# Design review: a nanobody against a phage head-tail adapter protein

The target was a phage head-tail adapter protein from Bacillales. Every structure and outcome here was computed, and no binding was tested experimentally.

Target sequence: MNEILFFPVVTTTKDELNQVEISEDFTRQVFCEKESISQDEFFKAGQNGFKPKCVLIVHLLDYQEEQKAKYREKEYSIYRTYERDDEKIELYCEVKSGG

Starting nanobody: QVQLVESGGGLVQAGGSLRLSCAASGRSLSHWIIGWYRQAPGKQRELVAAINFMGGTEYGDFVKGRFTISRGNAKNTVYLQMNSLSVEDTAVYYCAAARGFSKYPYPAEEEDMKYWGQGTQVTVSS

The two are predicted to dock like this:
């Protein structure tokens, strides 16, 4: 694994009026590998309304069930995962839809 | 570390019902595929039912609407409601899990299930 991605981290802070502020920042860096979507996955996910862009592969212990990741400055939504036998997990990604 | 423990098996008369439970420890299974498999003597183990994190379900063809898989409120427990049981449903029933979720129905392959319980016996008498 020679690449990185960032998982979101939720931060809770208080302003000068002691009101709680909640923010989500993509700051938790992990190693990853990127692979292309297979024809079979493209077809199956497409039939269900998803537009897969890539597979991001991370170490299993680095994954905390996040539903988003940022890779090369682009935010992705994770629509499916798959645990491999080699202690890695595949994160099937589409471009984040408008929020 | 995920540990799966089945319960609810036993002896039941044909036409009857049983509810199997699978309890998980160690961590939440909210983003996992969880399934029930069964194996009768002399037969291959086969999928009974599977459920993903979105509540999507898959059933073996032999189920024919008689069984229902569901998650408990805490998402650390999965149930299999079995109705209209026949002698052909006699088997050891196993709870199995794979770490992975899908936002659309995805077939549960037995070889992908990394965690297995010890099984619970279901015996249906005529």
């Amino acid at each position: 694994m020679n690449e990185i991605l960032f998982f979101p981290v939720v931060t809770t802070t208080k302003d000068e009026l002691n009101q709680v502020e909640i923010s989500e920042d993509f700051t938790r860096q992990v190693f990853c590998e990127k692979e292309s979507i297979s024809q079979d996955e493209f077809f199956k996910a497409g039939q269900n309304g998803f537009k897969p862009k890539c597979v991001l592969i991370v170490h299993l212990l680095d994954y905390q069930e996040e539903q988003k990741a940022k890779y090369r400055e682009k935010e992705y939504s994770i629509y499916r995962t798959y645990e491999r036998d080699d202690e890695k997990i595949e994160l099937y990604c589409e471009v984040k839809s408008g929020g | 570390q995920v540990q799966l423990v089945e319960s609810g098996g036993g002896l039941v008369q044909a036409g009857g019902s049983l509810r199997l439970s699978c309890a998980a420890s160690g961590r939440s299974l909210s983003h996992w595929i969880i399934g029930w498999y069964r194996q009768a003597p002399g037969k291959q183990r086969e999928l009974v039912a599977a459920i993903n994190f979105m509540g999507g379900t898959e059933y073996g063809d032999f189920v024919k609407g008689r069984f229902t898989i569901s998650r408990g409120n805490a998402k650390n427990t999965v149930y299999l409601q079995m109705n209209s049981l026949s002698v052909e449903d006699t088997a050891v029933y196993y709870c199995a899990a794979a770490r992975g979720f899908s936002k659309y129905p995805y077939p549960a392959e037995e070889e992908d299930m990394k965690y297995w319980g010890q099984g619970t016996q279901v015996t249906v008498s005529s």

Residues are numbered sequentially along each chain, not by an antibody scheme.

The starting design sat on the target mainly through CDR3. Its Phe101 and Lys103 paired backbone to backbone with target strand residues Thr81 and Tyr79, while its Tyr104 reached the target helix around Glu41. Binder Arg99, Asp112 and Lys114 met the target's Tyr82–Asp85 stretch, and CDR1 touched target Glu65. Each candidate was built on and compared with the reference, the best design so far.

## CDR1 and the strand-pairing segment

His31Asn replaced a CDR1 histidine that rested against target Glu65. The ranking was essentially unchanged, and the mutation was not kept. The asparagine only grazed Glu65, suggesting that this packing contributed little.

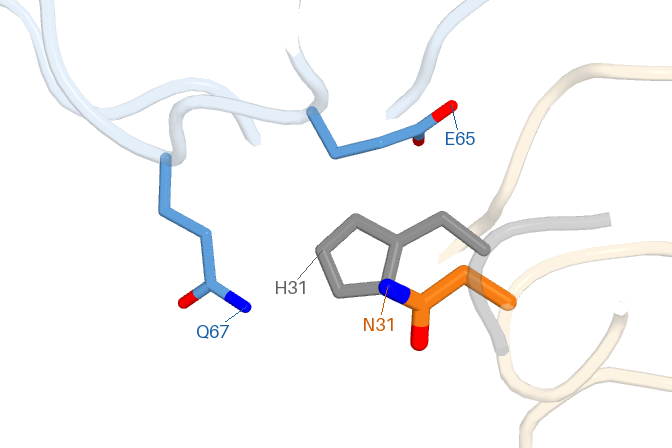
His31Asn near target Glu65 and Gln67, with the old side chain gray, the new one orange and target residues blue. The close-ups each come from a single predicted structure, whose polar contacts are dashed; the discussion ignores those that don't recur across predictions.

His31Phe came with Lys103Ile, whose original lysine lay against target Phe50 and Tyr79. This candidate ranked far worse and could not be placed reliably. A β-branched isoleucine may substitute poorly for lysine's long, flexible chain, although neither mutation was tried alone.

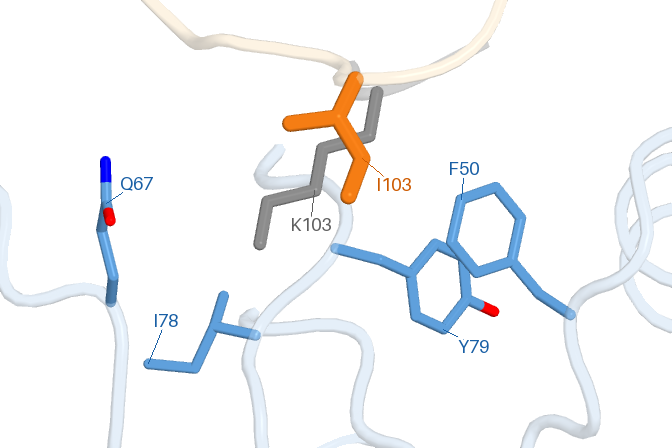
Lys103Ile among target Phe50, Gln67, Ile78 and Tyr79.

Ser102Tyr and Lys103Trp changed the same lysine and its neighbour, which touched target Arg80. The modelled interface deteriorated sharply, leaving no dependable pose. Two large rings may have crowded the paired backbones.

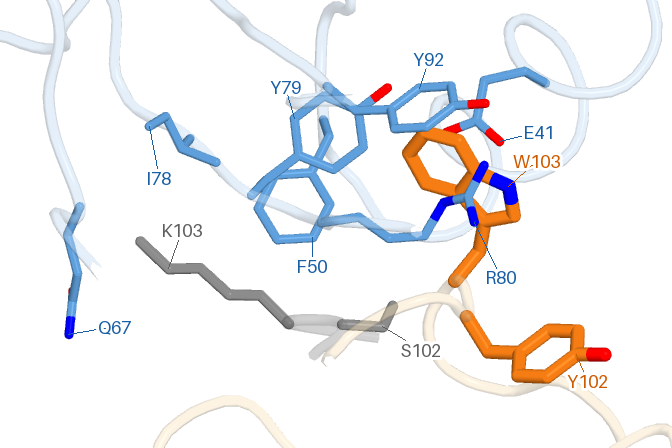
Ser102Tyr and Lys103Trp laid onto the reference pose, near target Phe50, Tyr79 and Arg80.

Ser102Tyr was then paired with Asp112Ala, at an aspartate that hydrogen-bonded to target Tyr82. The candidate came out about level, so the reference stood. The tyrosine touched target Arg80 and the alanine still touched Tyr82, though binder Phe101 lost its packing against target Thr81. This tolerance pointed to Lys103Trp as the likelier problem in the previous pair.

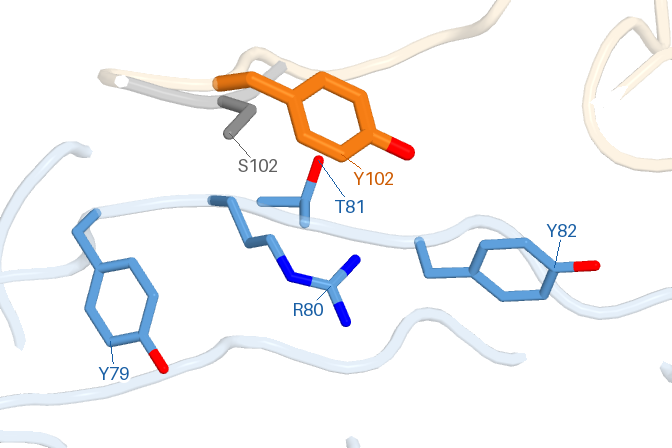
Ser102Tyr beside the target strand from Tyr79 to Tyr82.

## CDR3 along the strand and helix

Arg99Met and Asp112Leu made two charged positions hydrophobic. The arginine had touched target Leu60 and Glu83 and bonded to the backbone of target Tyr63, while the aspartate met Tyr82. The pair ranked worse, with an uncertain pose. Since the aspartate had just proved replaceable, losing the arginine beside an acidic surface was the more plausible cause.

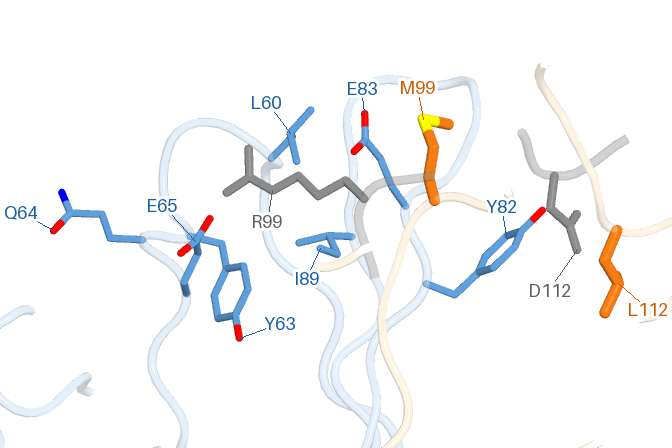
Arg99Met and Asp112Leu with target Leu60, Tyr63, Tyr82 and Glu83.

Gly100His and Ser102Trp enlarged a glycine that skimmed target Thr81 and the serine beside target Arg80. The candidate came out behind in the prediction and had no reliable placement. The added bulk may have distorted the loop on either side of binder Phe101.

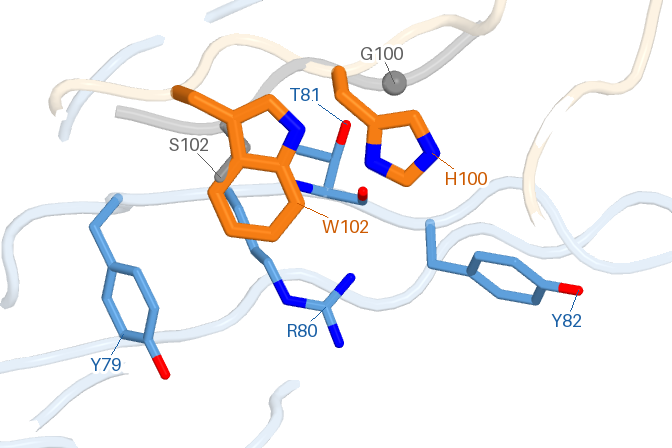
Gly100His and Ser102Trp along target Tyr79 to Tyr82.

Asp112Glu and Lys114Arg preserved both charges, at the aspartate bonded to target Tyr82 and a lysine salt-bridged to target Asp85. This candidate ranked better and became the reference. Binder Glu112 kept only the packing against Tyr82, while Arg114 traded the salt bridge for hydrogen bonds to Tyr82 and the backbone of target Glu83. Binder Arg99 exchanged its Tyr63 bond for a salt bridge with Glu83, and Tyr104 gained a bond to the backbone of target Ala45. Arginine's several hydrogen-bond donors may have helped, but the two mutations were not separated.

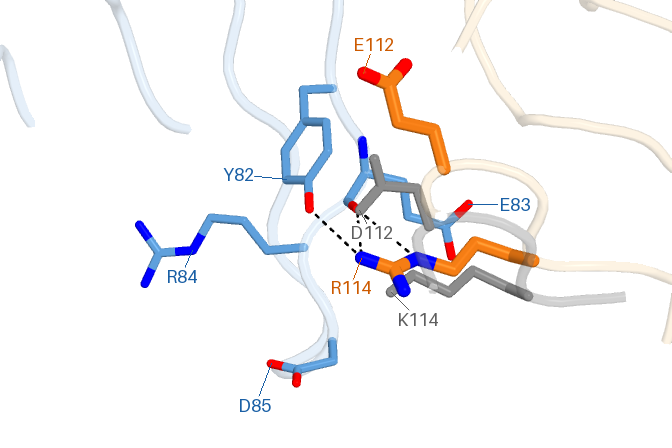
Asp112Glu and Lys114Arg beside target Tyr82, Glu83, Arg84 and Asp85.

Phe101Val and Tyr104Lys replaced two aromatics. The phenylalanine covered target Gln67 and Ile78 through Thr81, and the tyrosine lay between helix and strand, hydrogen-bonded to target Glu41. The candidate fell far behind in the prediction. No trustworthy pose emerged, probably because neither replacement could supply a ring's broad packing surface.

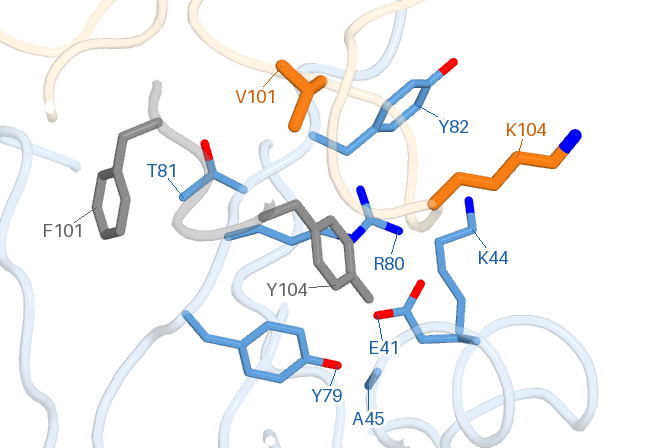
Phe101Val and Tyr104Lys laid onto the reference pose, near target Glu41, Tyr79 and Thr81.

Ser102Tyr returned with Arg114Pro. The serine now only brushed target Tyr79 and Arg80, whereas the arginine bonded to target Tyr82 and Glu83. The result ranked far worse, without a settled pose. Proline was the stronger suspect, since it donates no hydrogen bonds and constrains the backbone, and Ser102Tyr had been tolerated once.

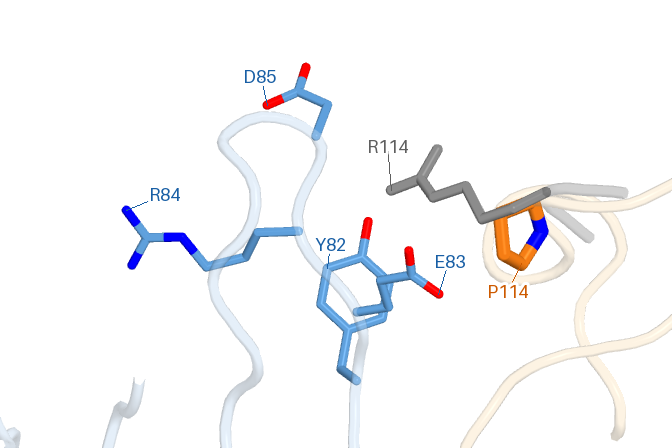
Arg114Pro beside target Tyr82 to Asp85.

Pro105Glu and Tyr115Gln altered a proline touching target Asn48 and a tyrosine that packed against and hydrogen-bonded to target Glu83. The modelled interface deteriorated. Neither new residue held a consistent contact, and binder Arg99 lost its Leu60 packing and Glu83 salt bridge, though Ser102 regained target Arg80. One or both original residues may have helped position the loop.

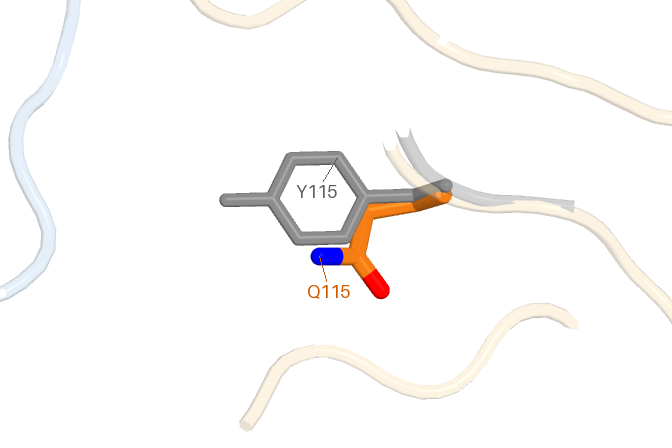
Tyr115Gln, with the reference binder laid onto the new pose and no target residue close enough to draw.

Tyr104Glu changed only the tyrosine that contacted target Glu41, Lys44, Ala45, Asn48, Phe50, Tyr79 and Arg80. It ranked far worse, and its placement was uncertain. Glutamate probably left this pocket underfilled while bringing a like charge toward Glu41.

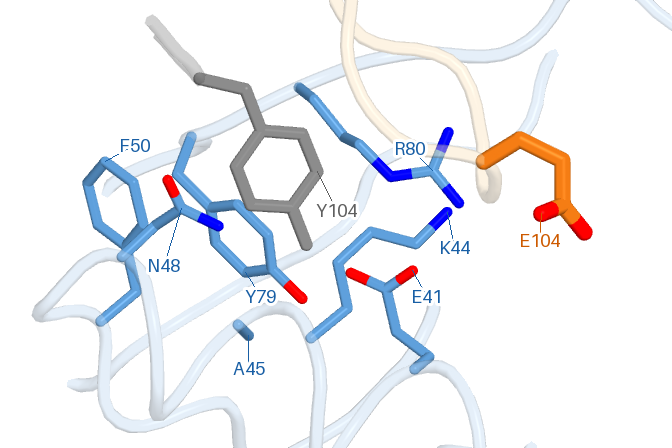
Tyr104Glu laid onto the reference pose, among target Glu41, Ala45, Phe50, Tyr79 and Arg80.

## Around target Glu65 and Glu83

Leu29Gly removed a CDR1 side chain that had no lasting target contact. It came out ahead in the prediction and was carried forward. The glycine barely reached target Glu65, and binder Trp32 lost a hydrogen bond to that residue. Binder Arg99 swapped its Glu83 salt bridge for a bond from its own backbone, and Arg114 gained packing against target Asp85. The benefit seemed indirect, perhaps from a more flexible CDR1.

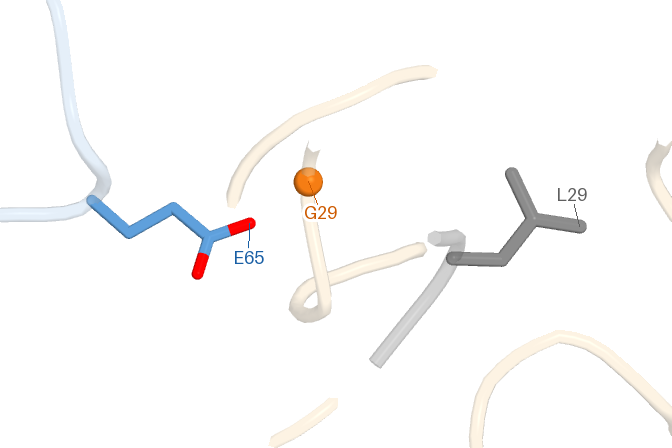
Leu29Gly near target Glu65, with the earlier binder laid onto the new pose.

Arg27Trp and Ala98Val changed an arginine with no stable target contact and an alanine that grazed target Glu83. The modelled interface improved, and both mutations joined the reference. The valine packed against Glu83, and binder Arg99 recovered its salt bridge there, while the tryptophan found no regular partner. Valine may have filled a small gap, though an indirect effect of tryptophan remained possible.

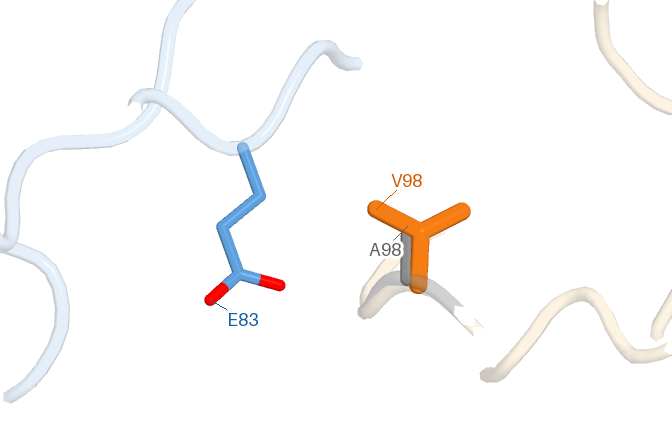
Ala98Val beside target Glu83.

Tyr104Arg and Arg114Asp replaced the pocket tyrosine and the arginine contacting target Tyr82, Glu83 and Asp85. This candidate came out far behind, with no credible pose. Lost aromatic packing and repulsion between the new aspartate and the acidic patch were both plausible causes.

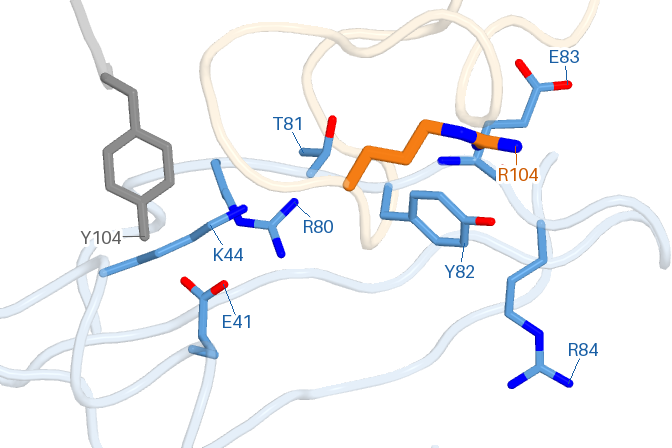
Tyr104Arg laid onto the reference pose, with target Glu41, Lys44 and Arg80 to Arg84.

His31Asn was tried again, now that the histidine both touched target Glu65 and bonded to it through its backbone. The ranking hardly moved, and the reference was retained. Asparagine kept both contacts, consistent with a backbone bond that did not require histidine.

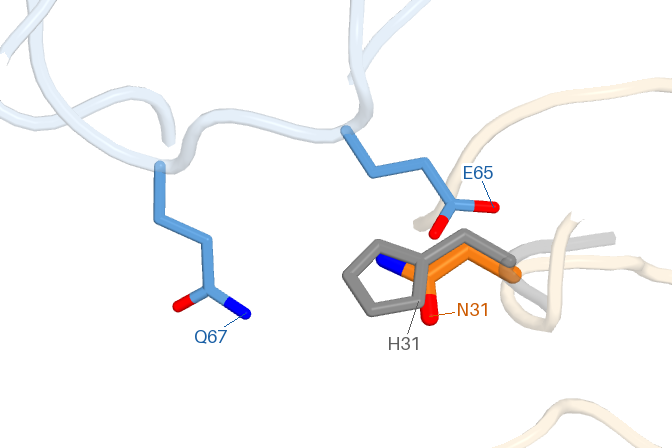
His31Asn with target Glu65 and Gln67.

His31Phe and Trp32Leu changed that histidine and the adjacent tryptophan, which by then had no persistent target contact. The pair ranked far better and became the reference. The phenylalanine gave up the Glu65 contacts, and the leucine only brushed target Thr81. In CDR3, Lys103 gained a hydrogen bond to target Gln67, while Tyr104 bonded to target Arg80 and Tyr106 packed against it. Binder Arg99 lost its salt bridge, and Tyr104 lost its packing against target Lys44 and its bond to Ala45. These exchanges did not clearly explain so large a gain, though a reshaped CDR1 may have let CDR3 settle differently. The result also made Lys103Ile the likelier liability in the earlier His31Phe pair.

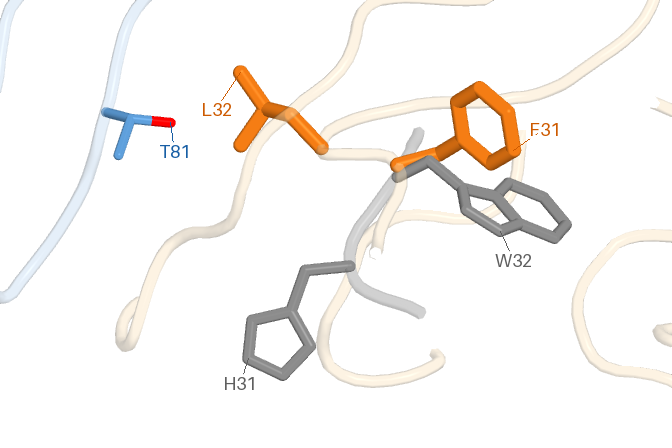
His31Phe and Trp32Leu with target Thr81, the earlier binder laid onto the new pose.

Gly100Leu added a side chain where glycine lightly touched target Glu65 and Thr81. The modelled interface deteriorated severely, and no pose was dependable. As with the earlier histidine here, there may have been too little room, or the loop may have needed glycine's backbone freedom.

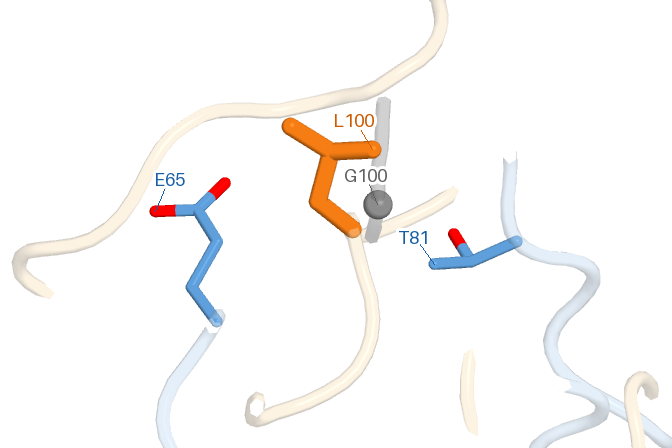
Gly100Leu laid onto the reference pose, near target Glu65 and Thr81.

## The whole interface

The best design carried Arg27Trp, Leu29Gly, His31Phe, Trp32Leu, Ala98Val, Asp112Glu and Lys114Arg. It ranked far better than the start, and its interface was confidently predicted.

Final sequence: QVQLVESGGGLVQAGGSLRLSCAASGWSGSFLIIGWYRQAPGKQRELVAAINFMGGTEYGDFVKGRFTISRGNAKNTVYLQMNSLSVEDTAVYYCAAVRGFSKYPYPAEEEEMRYWGQGTQVTVSS

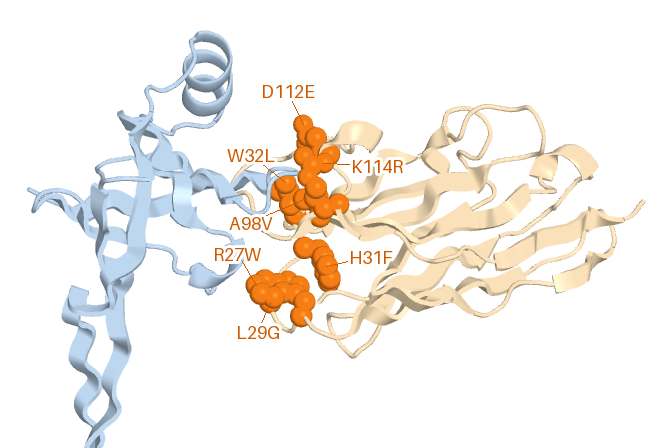
The final complex, with the target pale blue, the binder pale orange and side chains that differ from the start as orange spheres.

The predictions favored a CDR3 paired with the target strand at Tyr79 and Thr81. On the binder, that meant glycine at 100, an aromatic Phe101, a long, flexible Lys103, and Tyr104 supplying both a ring and hydrogen bonds between helix and strand. The target's acidic Tyr82–Asp85 stretch suited arginines at binder positions 99 and 114, supported by Val98 and Tyr115. Positions 102 and 112 appeared more permissive.

CDR1 changes improved the ranking with little direct contact, although binder Ser30 ended up hydrogen-bonded to target Glu65. The clearest things to avoid were bulk at binder position 100 and a charged replacement for Tyr104. On the evidence of paired mutations only, the predictions also disfavored shrinking Phe101, placing branched or bulky hydrophobic residues at 103, and removing the hydrogen-bond donors that faced target Glu83.